# Side-chain edits at the interface of a minibinder and a bacterial tRNA methyltransferase

The target was a putative bacterial tRNA (cytidine(34)-2'-O)-methyltransferase: MNELLNILVVAPEIPPNTGNIIRLCSNSGCNLHLIKPIGFNFDNKSLKRARLDYDLNCNISIYDTYEEYVEKNNPINIYATSTSSNNMYNDINYNLGDTVVFGSESKGLSSEILTQIPSANILKIPMIPQNRSINLSNAVSIVVYEAWRQLEFIGSSKIKQNEYYN

The starting design was a 64-residue minibinder: PTEVEKYEMQIAATEEQIDRDKARLDEIEGDESYAGEIKDLRIMIMLYELWLESLEERLEKARQ

Computed backbone of the complex, before any changes:
């Protein structure tokens, strides 16, 4: 059931954030994609060992560049998050398999990547003014659950609503 | 603190976190009522061990 969203994290730096994102993707049916450089020694060798030694039920892929991800996956819709956008994360219509791109904890997304994404697809998660940036794993969770809400929590064990009145 | 001292402190803190997580895992491993926590601990231990390897490499370079 790994088809809700494709979550792409560029240059993650902090292991607990990556661990939380792995758990989120496993729980929500998202695929996880990581773009090097990774701030800890997490590569394809480490990932293969983790799958053999621990039943990791999240699809995780590692790429050298953002362009490699795009070439291999040919995504239809690509969104990104940025604190400087005027577009709200909940104002767009998410579709199954959409890509959402997140930047590193310390630097966010580079201008090289942001300029490749339509400005209408660069999204803001609202905050009280002048506060610190939202933690990376929290930002991913917020977007995933809004997308999942829009898609009526498809694939979850929700209670069916069967009300036909009026 | 020097760059070397910063890495030494980060390594010690990371080792302590791994020890705590492994101790908790030993306590609950094999108990189905904790299956979710067991899975989470194994992932976090793996990630912290990878972080520790990276810190040790950085420390070795800083000592050169």

The site on the target combined helical residues, including P15, P16, G19, I22 and R23, with loop residues such as G39 to F42 and Y54. The binder met it with helix 2, where every edit lay, offering mostly nonpolar side chains and a salt bridge from its D40 to target R23.

All structures and outcomes here came from computational prediction, and none from an assay. Each candidate was made from the best design so far, called the reference, and compared with it.

## 1. W51Q

The predicted effect of W51Q was that binding became neither stronger nor weaker. Binder W51 had rested on target P15 and F40, whereas the glutamine variant could not be placed reliably. The contacts did not explain why losing a large aromatic ring cost so little, and the starting design remained the reference.

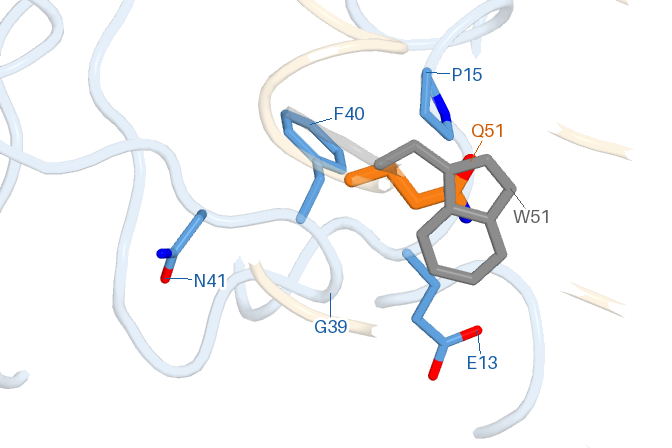
W51Q near target P15, F40 and N41, with the old side chain gray, the new one orange and target residues blue. Each close-up shows one of several predicted models, with close polar atoms joined by dashes; a bond that most other predictions lack is treated as absent in the text.

## 2. E53M

For the E53M variant, the interface was predicted to bind worse. Binder E53 had only grazed target N41, and the methionine variant had no dependable pose. Glutamate may suit a neighbouring amide better than a nonpolar chain does, but so faint a contact explained little.

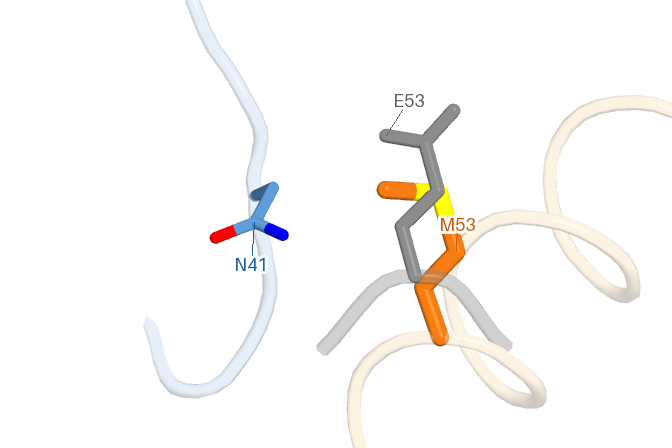
E53M beside target N41.

## 3. I43K/Y48H

Between the reference and I43K/Y48H, the better predicted binder was the reference. Binder I43 had brushed target G19, I22, Y54 and L56, while Y48 lay against target P16. The variant's placement was uncertain. A charge in largely nonpolar surroundings or a smaller ring on the proline could have been responsible.

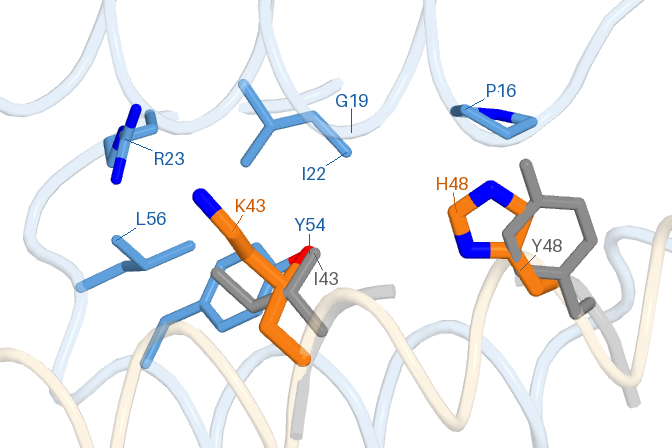
I43K/Y48H with target P16, G19, I22, R23, Y54 and L56.

## 4. S54V

The expected effect of S54V was much stronger binding, and it became the reference. Serine had merely skimmed target G39, F40 and N41; valine packed against F40, plausibly because its methyl groups suited the aromatic ring.

Contacts also shifted along the helix. Binder I43 and M44 gained packing on target R23, and binder L47 on target G19. Binder W51 left target F40, and binder R58 lost its hydrogen bond to the target's G39 backbone.

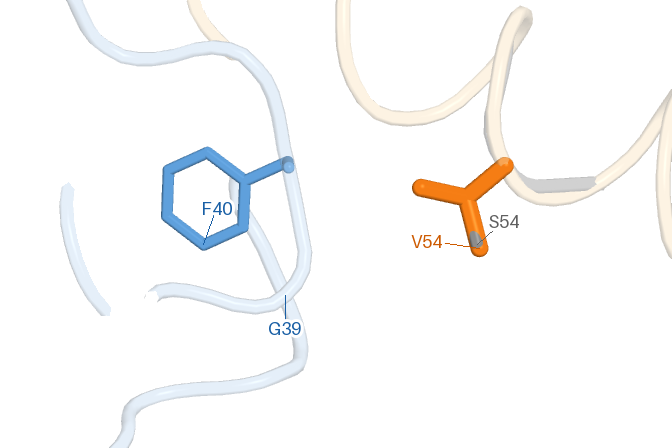
S54V beside target G39 and F40, with the old binder laid onto the new pose.

## 5. Y48W

With Y48W, the modelled interface bound far worse. Tryptophan lay against target P16 just as tyrosine had, but binder I43 lost its packing on target R23. The larger ring found no new partner and may have disturbed the seating of the helix.

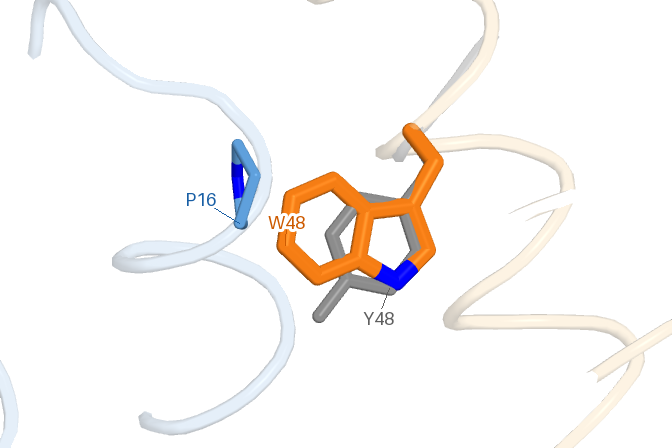
Y48W against target P16.

## 6. D40H

Of the reference and the D40H variant, the reference was by far the better predicted binder. Binder D40 had packed against target R23 and formed a salt bridge with it. The histidine variant could not be positioned with confidence, consistent with a need for negative charge opposite the arginine.

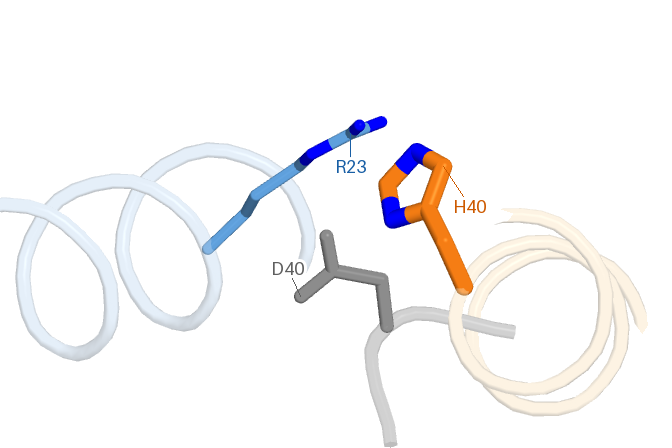
D40H beside target R23.

## 7. L47D

L47D was predicted to weaken binding greatly. Binder L47 had sat against target P15, G19 and F40, and no trustworthy pose emerged with aspartate. Burying a carboxylate on this nonpolar surface would probably strip away its water without supplying a compensating charge.

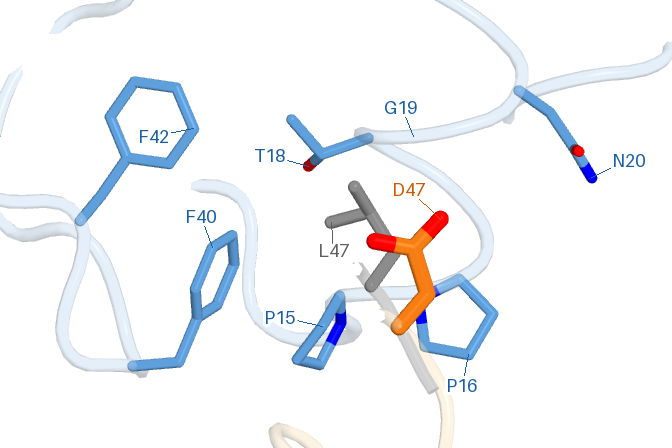
L47D among target P15, P16, G19, F40 and F42.

## 8. D40Q

For D40Q, the computed interface bound far worse. Glutamine still packed on target R23 and made hydrogen bonds to it and to target N27, but the salt bridge was gone. Binder I43 also lost its contact with target R23, binder M44 with target P16, and binder E53 its hydrogen bond to target N41. Together with D40H, this suggested that neutral polar groups could not replace the charge.

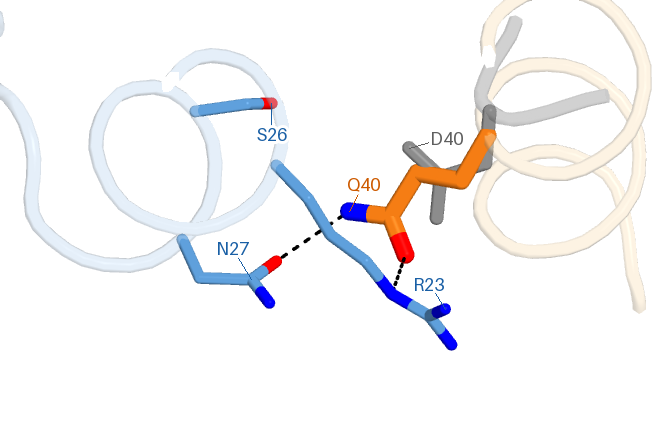
D40Q near target R23, S26 and N27.

## 9. L50F

Between L50F and the reference, the prediction strongly favored the reference. Binder L50 had fitted against target P15, F40, N41 and F42, while the phenylalanine variant lacked a credible pose. Both side chains are hydrophobic, so the bulk and rigidity of the ring were the likelier problem.

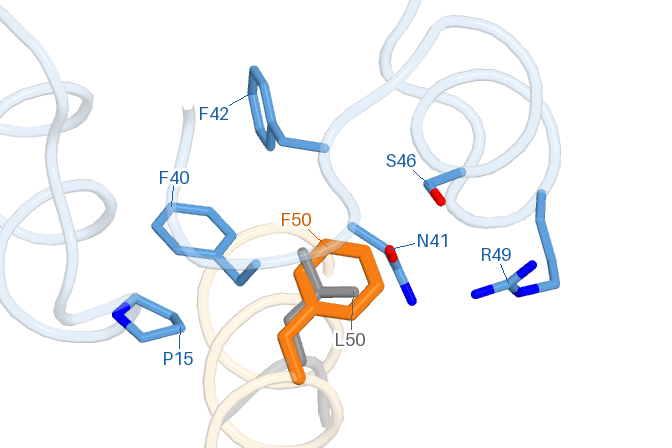
L50F near target P15, F40, N41 and F42.

## 10. R42A/L47V

The predicted effect of R42A/L47V was weaker binding. Binder R42 had packed on target R51 and L52, despite the like charge of R51; alanine touched target Y54 instead. Valine at binder position 47 kept target P15 and G19 but exchanged F40 for P16. Target N41 lost both packing from binder L50 and a hydrogen bond from binder E53. Lost contacts may have outweighed the relief of repulsion, though neither edit could be blamed alone.

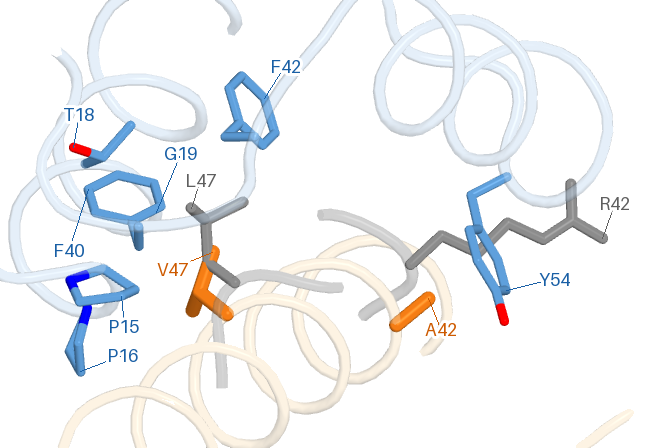
R42A/L47V with target P15, P16, G19, F40 and Y54.

## 11. L50Y

The L50Y variant was modelled as binding far worse. Leucine's fit against target P15 and the F40 to F42 loop gave way to an unresolved placement. Tyrosine thus echoed phenylalanine, supporting the inference that this position had little room for a ring.

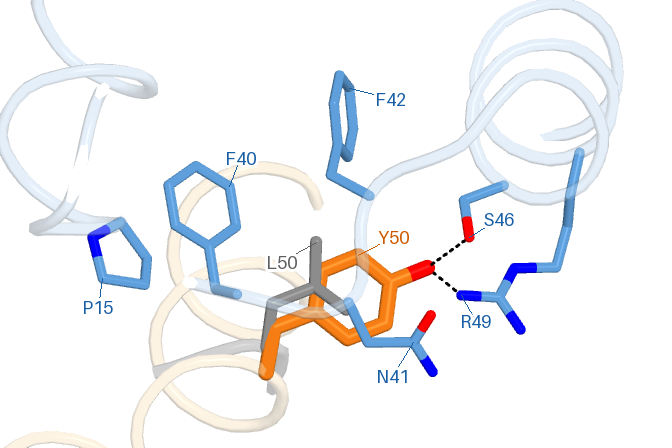
L50Y near target P15, F40, N41 and F42.

## 12. I43L/L47V

Of the reference and I43L/L47V, the better predicted binder was the variant, which became the new reference. At binder position 43, leucine kept target G19, I22 and R23 and reached Y54 in place of L52. Valine at 47 again traded target F40 for P16.

Binder D40 gained a hydrogen bond to target Y54, binder K39 packed on target D53 and binder M46 on target R49, while binder E53 lost its bond to target N41. Leucine's different branching may have improved the fit, but neither edit was tested alone.

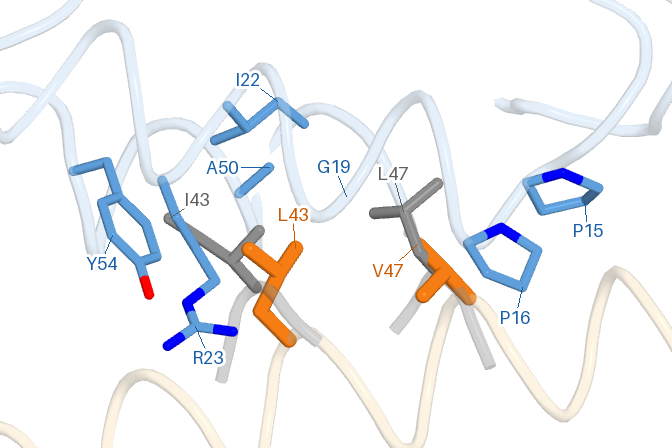
I43L/L47V among target P15, P16, G19, I22, R23 and Y54.

## 13. V47F

The expected effect of V47F was stronger binding, and this candidate was carried forward. Valine had touched target P15, P16 and G19. Phenylalanine gave up P16 but extended to T18, I22, F40 and F42, apparently filling a largely hydrophobic hollow beside the target's own aromatic rings. Binder L43 exchanged target G19 for A50, binder M44 gained target N20, and binder K39 stopped packing on target D53.

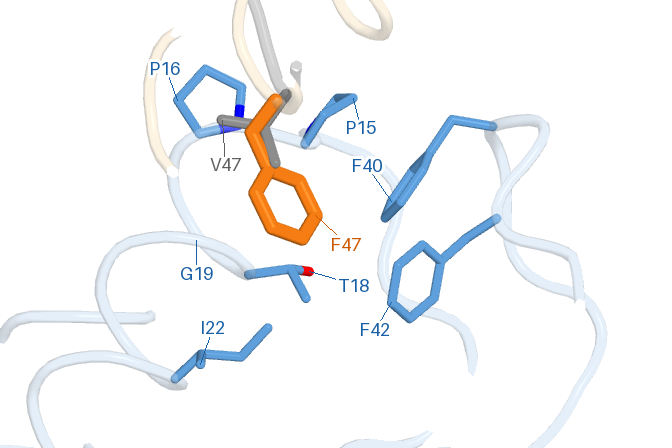
V47F among target P15, T18, G19, I22, F40 and F42.

## 14. K39Y/E53V

For K39Y/E53V, the interface was predicted to bind far worse. Binder K39 had been in only marginal contact with target D53 and Y54, as had binder E53 with target N41. The variant's pose was unreliable. Both edits removed a charge, but such light contacts did not account for the size of the loss.

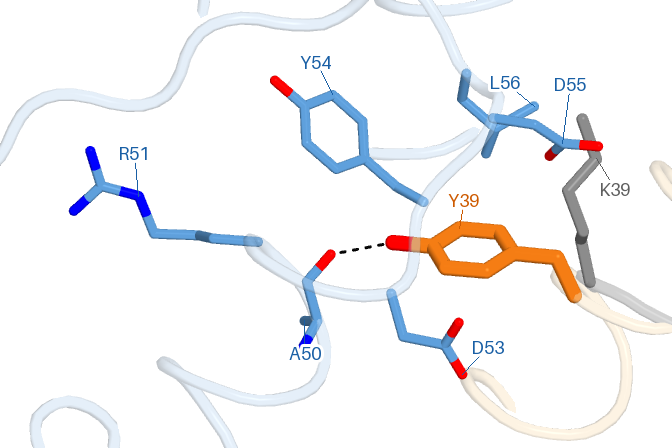
K39Y near target R51, D53, Y54 and D55.

## 15. F47L/L50Y

Set against F47L/L50Y, the reference was much the better predicted binder. Binder F47 had filled the hollow and L50 had lain on target P15 and F40; the variant could not be placed convincingly. L50Y alone had already done badly on an earlier reference, so the cost of F47L remained unknown.

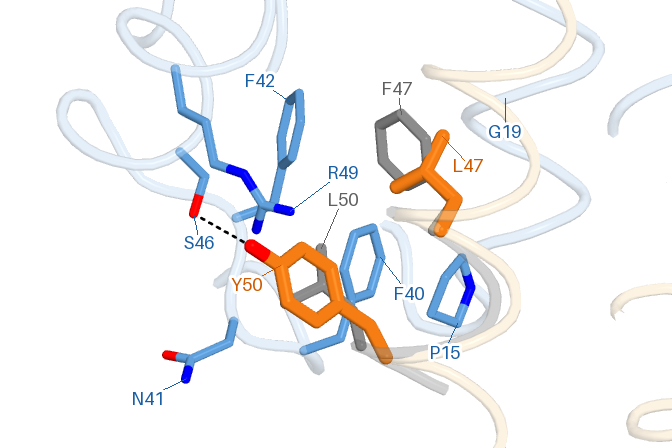
F47L/L50Y near target P15, G19, F40 and F42.

## 16. L43Y/E53D

L43Y/E53D was expected to weaken binding. Tyrosine at binder position 43 kept target R23, A50 and Y54, lost I22, and added G19 and L56, with a hydrogen bond to the G19 backbone. Aspartate at 53 lost even the faint touch on target N41. Binder D40 lost its bond to target Y54, and binder M44 left target G19 and R23. The ring may have displaced its neighbours, although its share of the loss was not isolated.

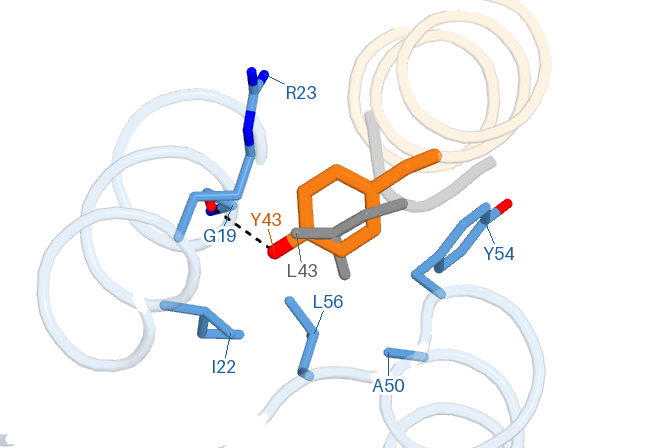
L43Y among target G19, I22, R23, A50, Y54 and L56.

## 17. W51L

With W51L, the modelled interface bound far worse. Leucine retained target P15 and P16 but did not reach I14 as tryptophan had, and binder M46 lost target S46. Since W51Q had made little difference in the starting design, the broad ring may have become important only once the helix had resettled.

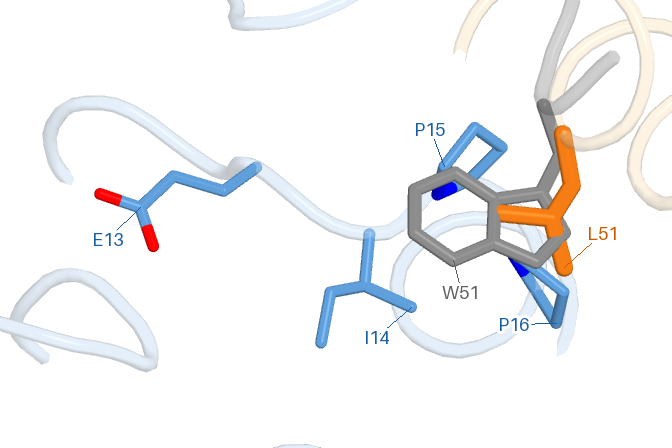
W51L beside target E13, I14, P15 and P16.

## 18. M44Q/F47T

Between M44Q/F47T and the reference, the reference was the better predicted binder by a wide margin. Binder M44 had spanned target P16, G19, N20 and R23, whereas glutamine held no stable contact. Threonine at binder position 47 kept only target P15 and G19, and binder L43 lost target A50. Both edits gave up hydrophobic surface, and either could have driven the loss.

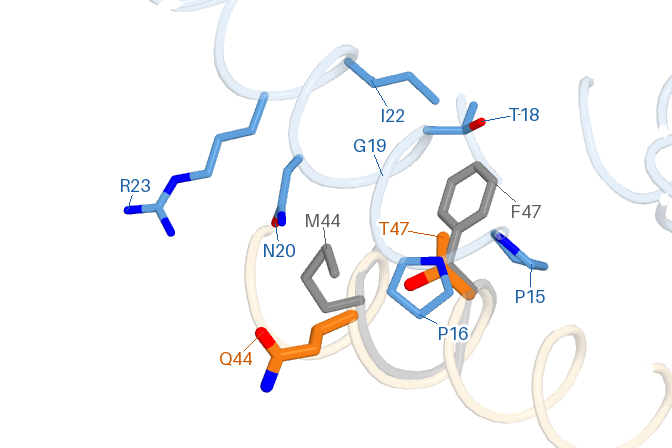
M44Q/F47T near target P15, P16, G19, N20, I22 and R23.

## What the predictions favored at this site

The best design was candidate 13, which differed from the start by I43L/L47F/S54V and had a confidently modelled interface with far stronger predicted binding.

Its sequence was: PTEVEKYEMQIAATEEQIDRDKARLDEIEGDESYAGEIKDLRLMIMFYELWLEVLEERLEKARQ

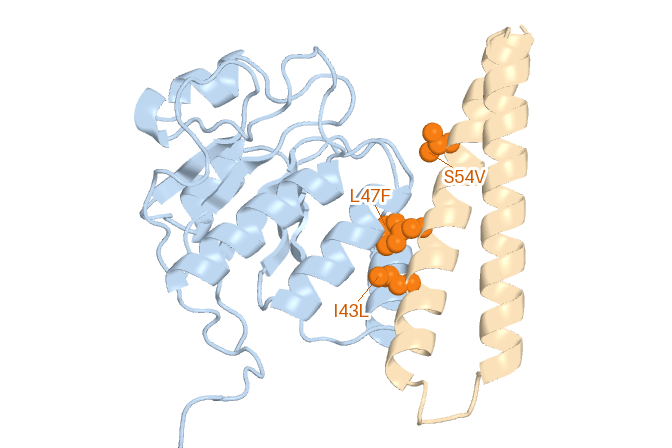
The final complex, with the target pale blue, the binder pale orange and side chains that differ from the start as orange spheres.

The predictions favored a hydrophobic helix face anchored by a salt bridge. Binder position 40 called for a negative charge opposite target R23, position 47 for phenylalanine in the hollow lined by target P15, I22, F40 and F42, and position 54 for a small nonpolar side chain against target F40. Leucine suited binder position 50, while Y48 lay on target P16 and W51 covered target I14 to P16. On the weaker evidence of paired edits, binder positions 43 and 44 preferred aliphatic or methionine side chains along the target helix bearing R23.

The changes to avoid were neutralizing binder position 40, placing a charge at 47, introducing a ring at 50, enlarging Y48 and, in the final arrangement, shrinking W51. Every candidate that replaced binder E53 also fared worse in the predictions, so even this light contact was best left alone.